A binder at this site on Group-specific protein must cover an acidic helix, nearby hydrophobic side chains and a stretch of strand, replacing the water around charged groups with suitable partners. Here a nanobody is altered one mutant at a time, each compared with the baseline, the best design so far. All structures and binding effects are computed estimates that only experiments could confirm.

Target: MKFDDQRLLGVRLGSVLVTEENQYLVIKKKDHYALLNIHNLECTHVEVQLEHLEEMLREDFQESITEIIAPEHIKIVAKNVI

Starting nanobody: QVQLVESGGGSVQPGESLRLSCQASGRAASELNIAWYRQAPGKQRELVARISRKGYLAYGDSAWGRFTISRDNTRNTVYLQMTSLNVEDTAVYYCNGIDRSGGYKRDSVEYWGRGTQVTVSS

Structure prediction before any mutation:
């Protein structure tokens, strides 16, 4: 665990990745991880173990990630309906 | 000057297979993050598959379980092996390359091929 980077301990299940154009939720499928685009609900399926996912995202992801939000800081809020 | 040239497109029947090639020139394919995208008429361009410089693989929803991306460094070529094709796979397929040789900067150089048509019809 990197001591000086606790808020950015890397990617965990349920993390939200923020880019300039998109937001992705890190989810687990039956046998692999996926990045769920929370706006259009399309998945990018990745063939890496969780410990290598951070390296892929920080070094090799095609979008520039500006923020990684830990699962504890994420809420789903329903707006008022009639 | 970096160029990406797609080939291997064509017309096939549902259930058949097709292999696309993206040949890089001006740069080693192993120095780029290379992806296949596709765009059908009236639809947004979507990710099909990606192979990073370090060999990490990713697939879009349309490709997962059916398509395989790979790289052959001796031919400077990235392949997309497509199987179990159906009519919804009809699109222009584009090779995309991202050069992150400056690694420490967010400014990447992006290259696109001209595309190759894949048509699946019965």
């Amino acid at each position: 665990m990197k001591f000086d980077d606790q808020r950015l301990l890397g990617v965990r299940l349920g993390s939200v990745l923020v880019t300039e154009e998109n937001q992705y939720l890190v989810i687990k499928k039956k046998d692999h991880y996926a990045l769920l685009n929370i706006h259009n609900l399309e998945c990018t399926h990745v063939e890496v173990q969780l410990e290598h996912l951070e390296e892929m995202l920080r070094e090799d992801f095609q979008e520039s990630i500006t923020e990684i939000i830990a699962p504890e800081h994420i809420k789903i809020v329903a707006k008022n309906v009639i | 000057q970096v160029q990406l040239v797609e080939s291997g497109g064509g017309s096939v029947q549902p259930g058949e297979s097709l292999r696309l090639s993206c040949q890089a020139s001006g740069r080693a394919a192993s120095e780029l993050n290379i992806a296949w995208y596709r765009q059908a008429p009236g639809k947004q361009r979507e990710l099909v598959a990606r192979i990073s410089r370090k060999g990490y693989l990713a697939y879009g929803d349309s490709a997962w379980g059916r398509f395989t991306i790979s790289r052959d460094n001796t031919r400077n070529t990235v392949y997309l092996q497509m199987t179990s094709l159906n009519v919804e796979d009809t699109a222009v397929y584009y090779c995309n390359g991202i050069d992150r040789s400056g690694g420490y900067k967010r400014d990447s150089v992006e290259y696109w091929g001209r595309g190759t048509q894949v048509t699946v019809s019965s």

Numbering is sequential along each chain rather than by an antibody scheme. Target residues are labelled as such; all others are the nanobody's.

## Positions 34 and 52

Q: What do p.Ile34Leu and p.Ser52Arg do?

A: They are expected to hurt binding, so the baseline stays. Position 34 in CDR1 makes no lasting contact either way. In CDR2, Ser52 hydrogen-bonds to target Asp60, while Arg52 bonds to its backbone and reaches target Phe61. Neighbouring Lys54 loses its salt bridge to target Glu55, and Tyr56 leaves target His52, suggesting that arginine crowds the loop.

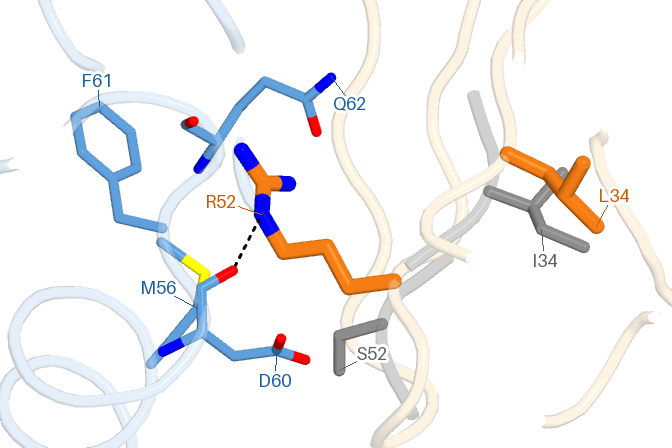
Substitutions p.Ser52Arg and p.Ile34Leu near target Met56, Asp60, Phe61 and Gln62, with old side chains gray, new ones orange and target residues blue. Dashes in these pictures mark polar contacts in a single prediction; the description keeps to bonds found in a majority of the models.

## Positions 59 and 100

Q: How do p.Tyr59His and p.Arg100Ser fare?

A: Little change is expected, and neither is kept. His59 in CDR2 retains the backbone-to-backbone hydrogen bond with target His45, which needs no particular side chain. In CDR3, Ser100 bonds to the backbone of target Glu59 as arginine does.

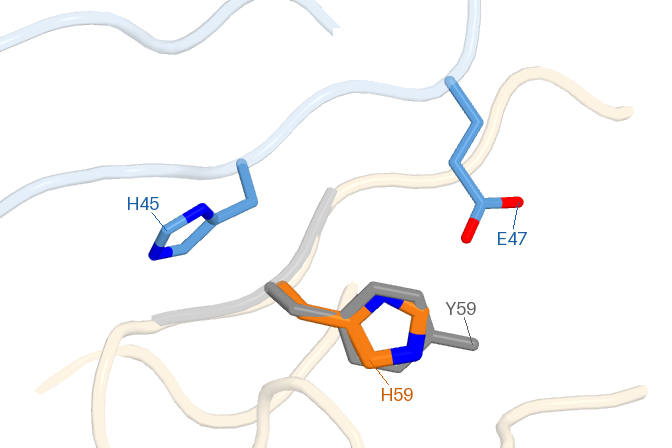
Substitution p.Tyr59His beside target His45 and Glu47.

## Positions 56 and 100

Q: What follows from p.Tyr56Leu with p.Arg100Leu?

A: This mutant is expected to hurt and is dropped. Tyr56 lies against target Val48, His52, Glu55 and Met56 and hydrogen-bonds to that glutamate. Leucine, lacking the ring and hydroxyl, keeps only the hydrophobic contacts with target Val48 and Met56. Leu100 also loses its hold on the target, so both may contribute.

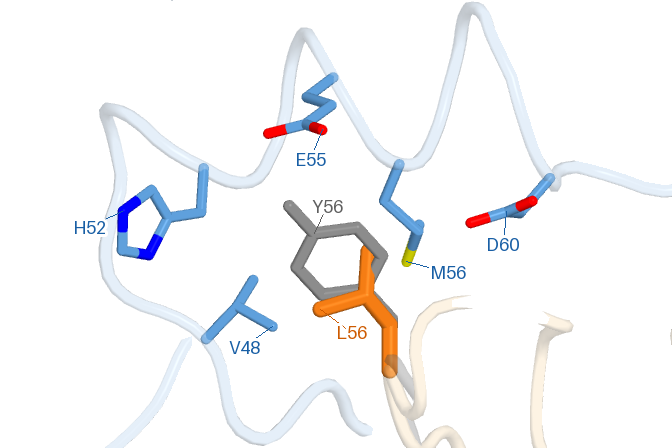
Substitution p.Tyr56Leu among target Val48, His52, Glu55, Met56 and Asp60.

## Positions 59 and 100 again

Q: What about p.Tyr59Leu and p.Arg100Tyr?

A: Predicted binding hardly moves, and the baseline stands. Leu59 preserves the backbone bond to target His45, although Leu57 loses its own to target Glu47. Tyr100 bonds to the backbone of target Phe61 instead of Glu59, apparently an acceptable exchange.

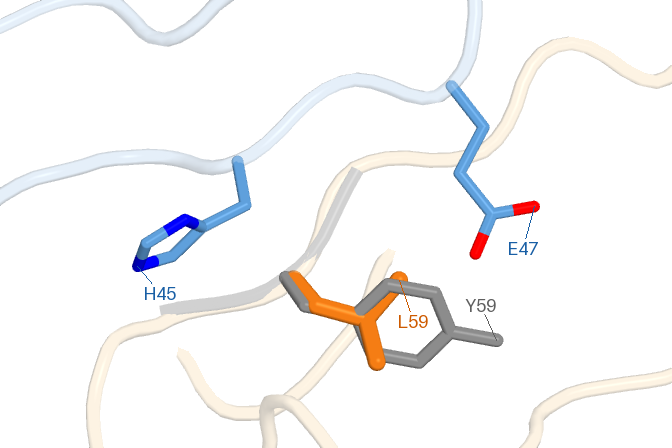
Substitution p.Tyr59Leu beside target His45 and Glu47.

## Positions 58 and 96

Q: Do p.Ala58Gly and p.Asn96Ser matter?

A: They are expected to make little difference and are set aside. Like alanine, Gly58 in CDR2 only grazes target Thr44, His45 and Val46. The shorter Ser96 in CDR3 gives up a hydrogen bond to target Gln62, whose backbone Arg100 now engages, perhaps in compensation.

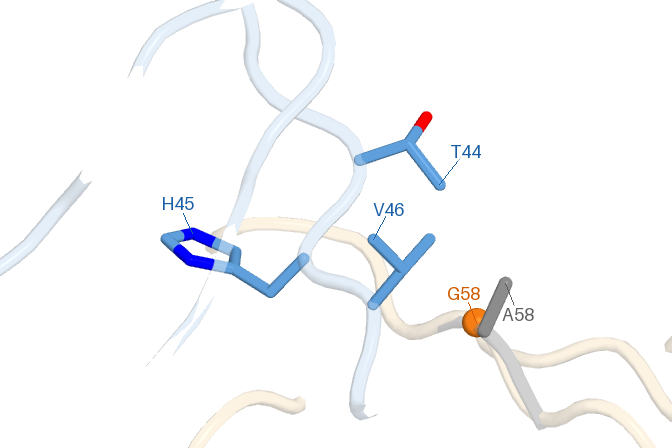
Substitution p.Ala58Gly facing target Thr44, His45 and Val46.

## Positions 58 and 59

Q: What happens with p.Ala58His and p.Tyr59Asp?

A: The pair is expected to hurt badly and is discarded. The mutant cannot be placed reliably on the target, so its contacts are unknown. Histidine may be too bulky beside the strand, or aspartate may be repelled by the acidic surface.

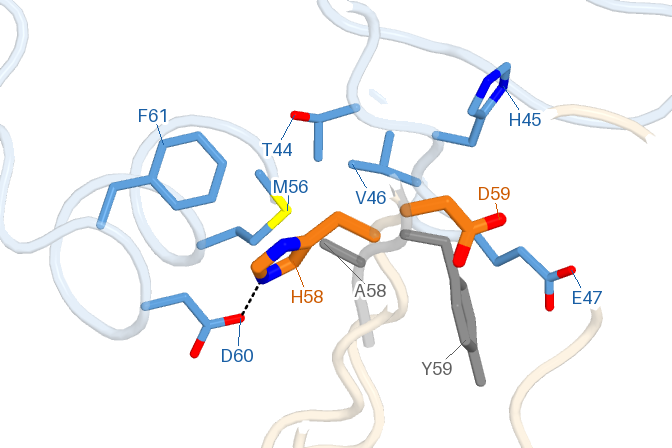
Substitutions p.Ala58His and p.Tyr59Asp near target Thr44, His45, Val46 and Glu47.

## Positions 35 and 98

Q: What comes of p.Ala35Leu and p.Ile98Pro?

A: The expected effect is neutral, leaving the baseline unchanged. Leu35 in CDR1 reaches target Gln62, which alanine only brushes, while Pro98 in CDR3 loses isoleucine's contact with it. One contact seems to replace the other.

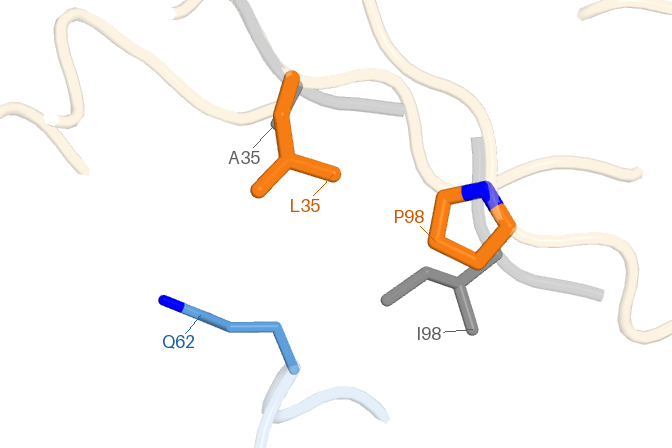
Substitutions p.Ala35Leu and p.Ile98Pro around target Gln62.

## Another pair at 59 and 100

Q: How does p.Tyr59Val do alongside p.Arg100Lys?

A: It is expected neither to help nor to hurt, and the mutant is not kept. Val59 maintains the backbone bond to target His45, again suggesting that the ring is dispensable. Lys100 shifts its hydrogen bond from the backbone of target Glu59 to that of target Phe61.

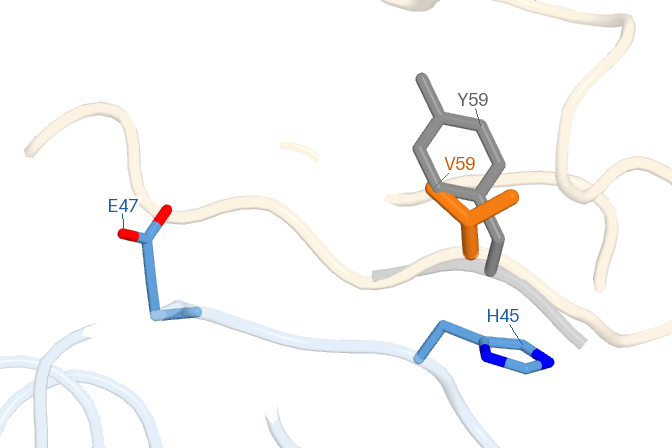
Substitution p.Tyr59Val beside target His45 and Glu47.

## Positions 54 and 106

Q: What is the effect of p.Lys54Tyr with p.Arg106His?

A: No real change is predicted, so the baseline holds. Tyr54 still rests against target Glu59 but cannot form lysine's salt bridges to target Glu55 and Glu59. Arg53 picks up the latter, which may offset the loss. Position 106 in CDR3 has no stable contact before or after.

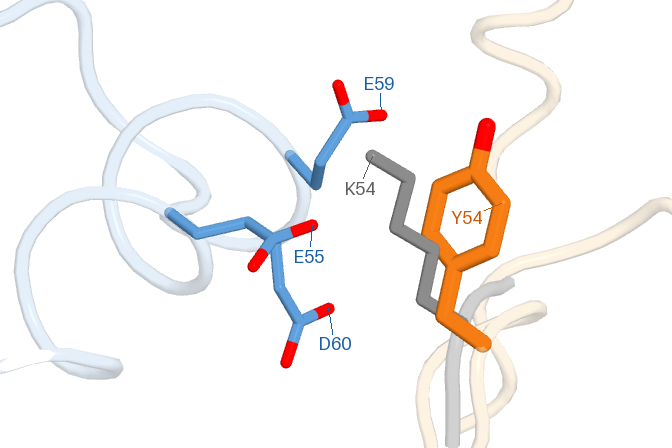
Substitution p.Lys54Tyr near target Glu55, Glu59 and Asp60.

## Positions 56 and 59

Q: Where do p.Tyr56Glu and p.Tyr59Val lead?

A: They are expected to hurt and are left behind. Glu56 loses tyrosine's contacts with target His52 and Glu55 and brings a negative charge close to target Asp60. Val59 keeps its backbone bond and has already appeared in a neutral mutant, making Glu56 the likelier cause.

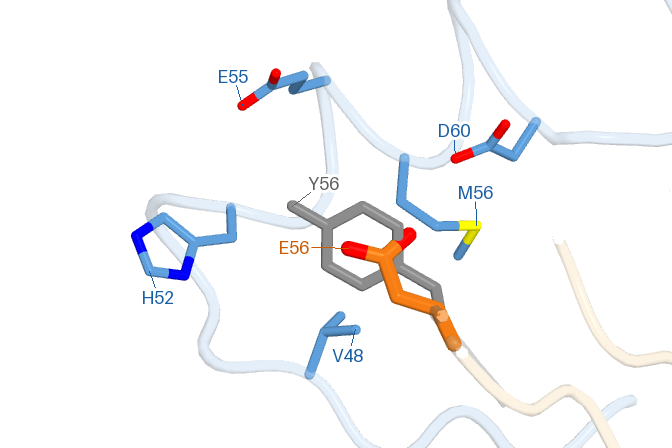
Substitution p.Tyr56Glu among target Val48, His52, Glu55, Met56 and Asp60.

## Positions 52 and 56

Q: What do p.Ser52Lys and p.Tyr56Val bring?

A: They are expected to hurt severely, and the baseline remains. Val56 touches target Val48 and Met56 but no longer reaches target His52 or Glu55. Lys52 lies against target Met56 and Asp60, bonding to the aspartate's backbone without forming a salt bridge. Added bulk at 52 probably compounds the loss of the ring.

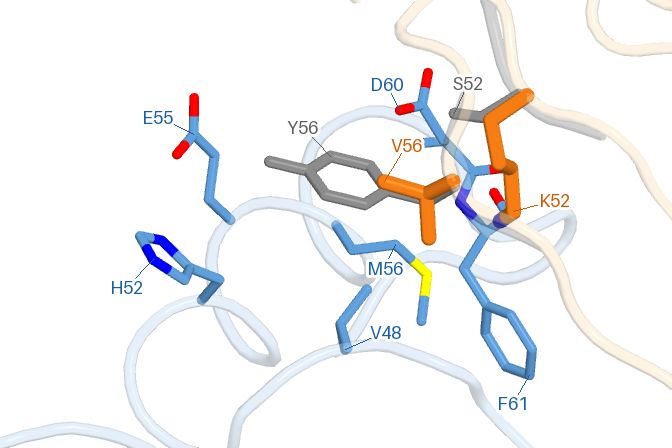
Substitutions p.Tyr56Val and p.Ser52Lys near target Val48, His52, Glu55, Met56 and Asp60.

## Positions 98 and 99

Q: How do p.Ile98Val and p.Asp99Leu fare?

A: Together they are expected to help, and this mutant becomes the baseline. Direct contacts do not explain it: Val98 loses isoleucine's contact with target Gln62, and position 99 makes no lasting contact either way. Removing a negative charge near an acidic target may be useful. Arg53 gains a salt bridge to target Glu59, but that also occurs in neutral mutants.

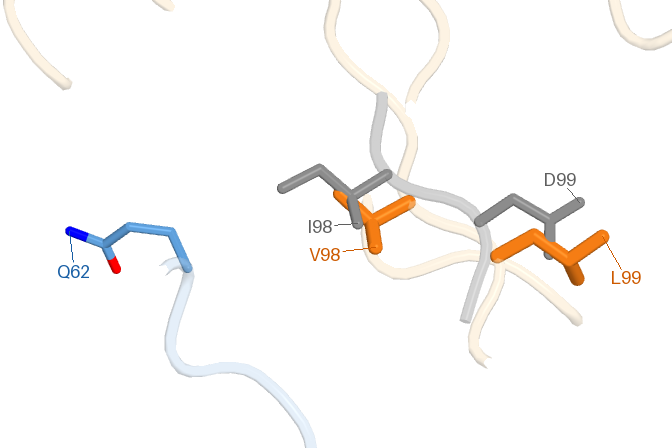
Substitutions p.Ile98Val and p.Asp99Leu near target Gln62.

## Positions 50 and 100

Q: What do p.Arg50Tyr and p.Arg100Gln do to this baseline?

A: These substitutions are expected to hurt and are not kept. Tyr50 in CDR2 still touches target Asp60 but loses arginine's salt bridge to it and the contact with target Gln62. Gln100 loses hydrogen bonds to the backbone of target Arg58 and Glu59, and Arg53 loses its salt bridge. Removing two positive charges together may be costly here.

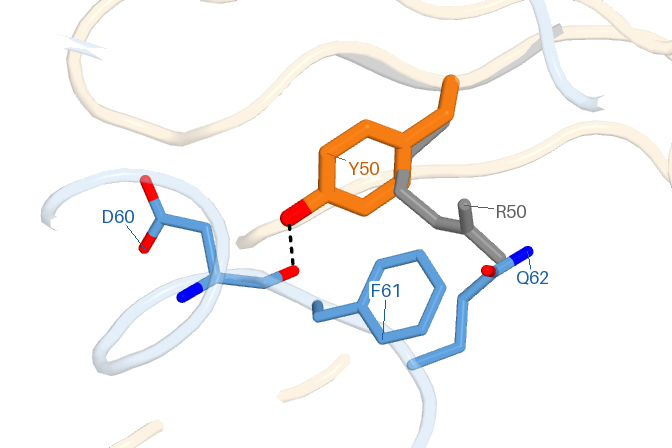
Substitution p.Arg50Tyr beside target Asp60, Phe61 and Gln62.

## Positions 33 and 104

Q: What changes with p.Asn33His and p.Tyr104His?

A: Expected binding stays level, and so the baseline is retained. In CDR1, His33 bonds to the backbone of target Asp60 rather than Glu59, while His104 in CDR3 just skims target Ser64. Arg53 replaces Arg50 as the salt-bridge partner of target Asp60, apparently an even trade.

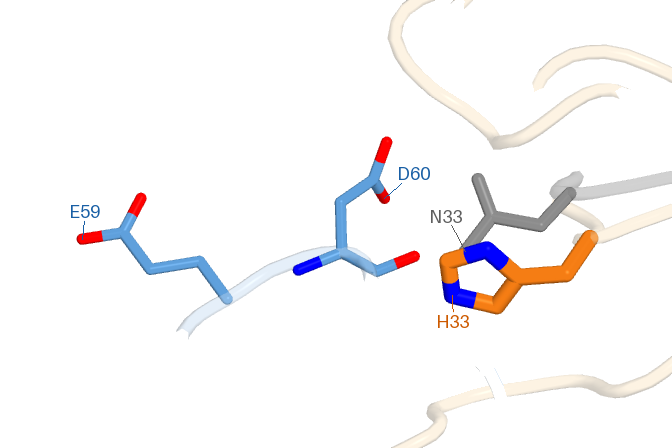
Substitution p.Asn33His beside target Glu59 and Asp60.

## Positions 33 and 52

Q: What about p.Asn33Lys with p.Ser52Lys?

A: The combination is expected to hurt greatly and is dropped. Asn33 and Ser52 both sit against target Asp60, but the mutant has no dependable modelled arrangement. Two long side chains may not fit there, however complementary their charge.

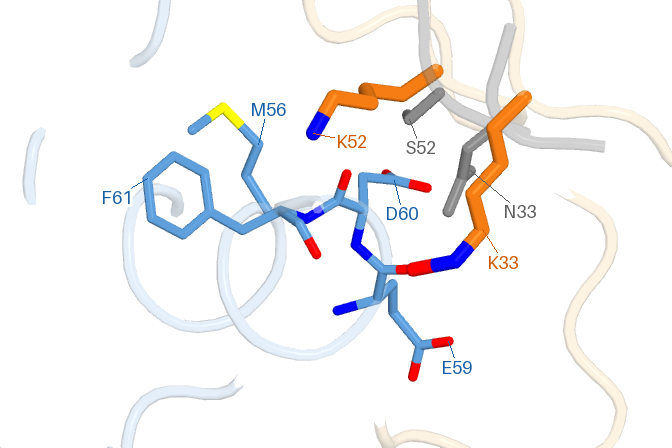
Substitutions p.Ser52Lys and p.Asn33Lys near target Met56, Glu59, Asp60 and Phe61.

## Positions 58 and 104

Q: What results from p.Ala58Val and p.Tyr104Phe?

A: They are expected to hurt, so the baseline stands. Val58 grazes target Thr44 and His45 but no longer Val46, and position 104 has no stable contact in either form. Asn33 and Arg50 lose contacts with target Asp60, so the branched valine may be nudging the nanobody out of place.

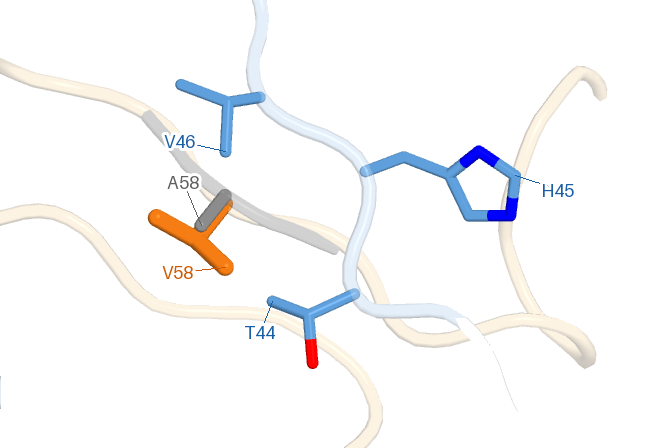
Substitution p.Ala58Val facing target Thr44, His45 and Val46.

## Positions 50 and 103

Q: How do p.Arg50Leu and p.Gly103Asn compare with the baseline?

A: They are expected to match it roughly and are not adopted. Leu50 keeps the contact with target Gln62 but loses the salt bridge to target Asp60, which Arg53 takes over. Asn103 in CDR3 adds a backbone hydrogen bond to target Ser64. The charge at 50 thus seems replaceable.

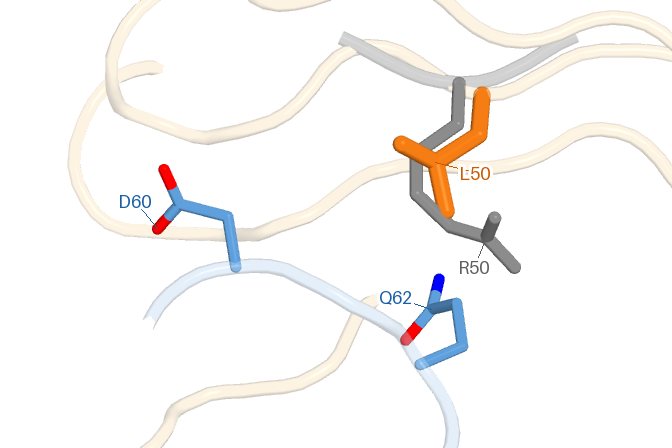
Substitution p.Arg50Leu beside target Asp60 and Gln62.

## Positions 52 and 105

Q: What do p.Ser52Gly and p.Lys105Pro do?

A: This mutant is expected to help and becomes the baseline. Both positions lose contact: Gly52 only brushes target Asp60, and Pro105 in CDR3 leaves target Glu63 and Ser64. Elsewhere, Asn33 gains contacts with target Asp60 and Gln62, Arg50 moves from target Asp60 to Phe61, and framework Glu46 no longer sits near the like-charged target Glu42. Glycine may let CDR2 settle closer, or proline may stiffen CDR3; their effects cannot be separated.

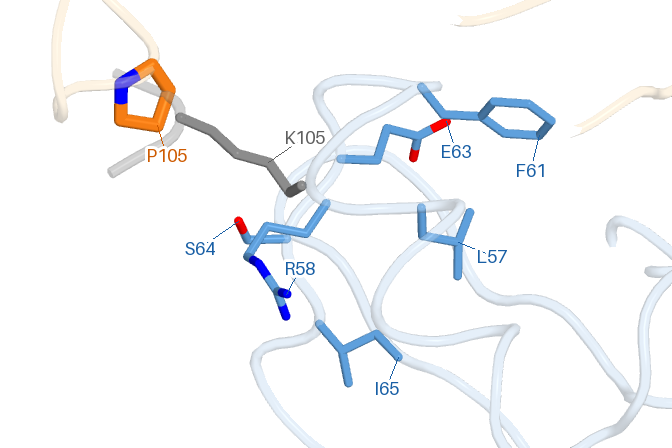
Substitution p.Lys105Pro near target Phe61, Glu63, Ser64 and Ile65.

## Positions 53 and 56

Q: What follows from p.Arg53Asn and p.Tyr56Asn?

A: They are expected to hurt and are discarded. Asn53 keeps a backbone bond to target Asp60 but loses the salt bridge to target Glu59. Asn56 hydrogen-bonds to target Asp60 yet gives up target Val48, His52 and Glu55. A small polar group seems unable to cover what tyrosine does.

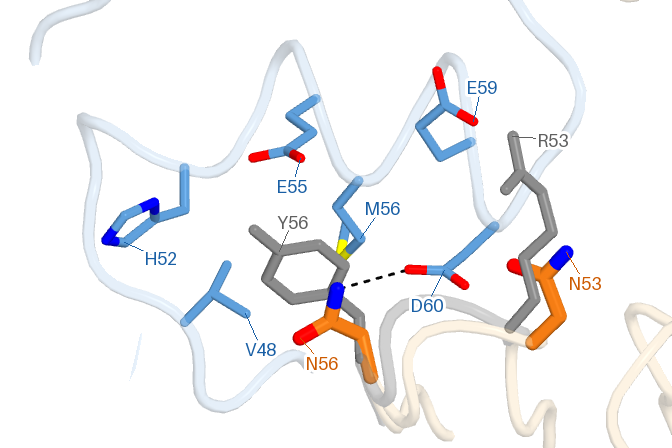
Substitutions p.Tyr56Asn and p.Arg53Asn near target Val48, His52, Glu55, Met56, Glu59 and Asp60.

## What this target favors

The best design carries p.Ser52Gly, p.Ile98Val, p.Asp99Leu and p.Lys105Pro. It is predicted to bind far better than the start, with a confidently modelled interface.

Final nanobody: QVQLVESGGGSVQPGESLRLSCQASGRAASELNIAWYRQAPGKQRELVARIGRKGYLAYGDSAWGRFTISRDNTRNTVYLQMTSLNVEDTAVYYCNGVLRSGGYPRDSVEYWGRGTQVTVSS

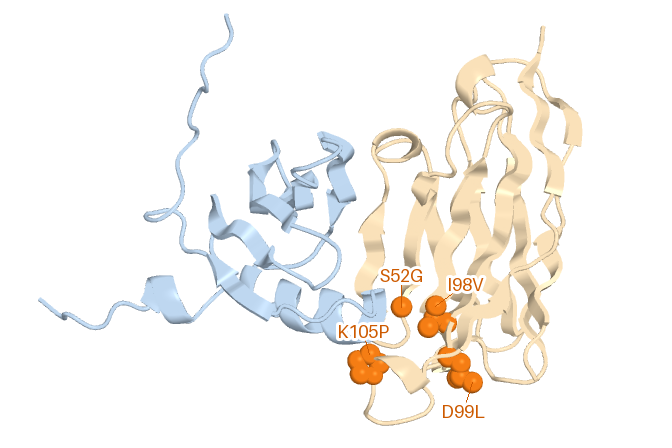
The final complex, with the target pale blue, the nanobody pale orange and side chains that differ from the start as orange spheres.

The predictions favor tyrosine at 56, its ring against target Val48, His52 and Met56 and its hydroxyl available to target Glu55. They favor positive side chains at 53, 54 and 100 facing target Glu55 and Glu59, though 54 and 100 tolerate some replacements. Asn33 supplies hydrogen bonds to the backbone of target Glu59 and Asp60, while Arg50 and Val98 cover target Phe61 and Gln62.

Along the strand, position 59 bonds to target His45 through its backbone and accepts varied uncharged side chains. Framework Asp61 and Trp64, never varied, contact target His32, Cys43, His45 and Glu47.

Since every mutant carries paired substitutions, single-position lessons are inferences. The predictions favor small residues at 52 and 58 and a neutral one at 99. They argue against replacing Tyr56, adding acidic groups to CDR2, or forcing long basic side chains in beside target Asp60.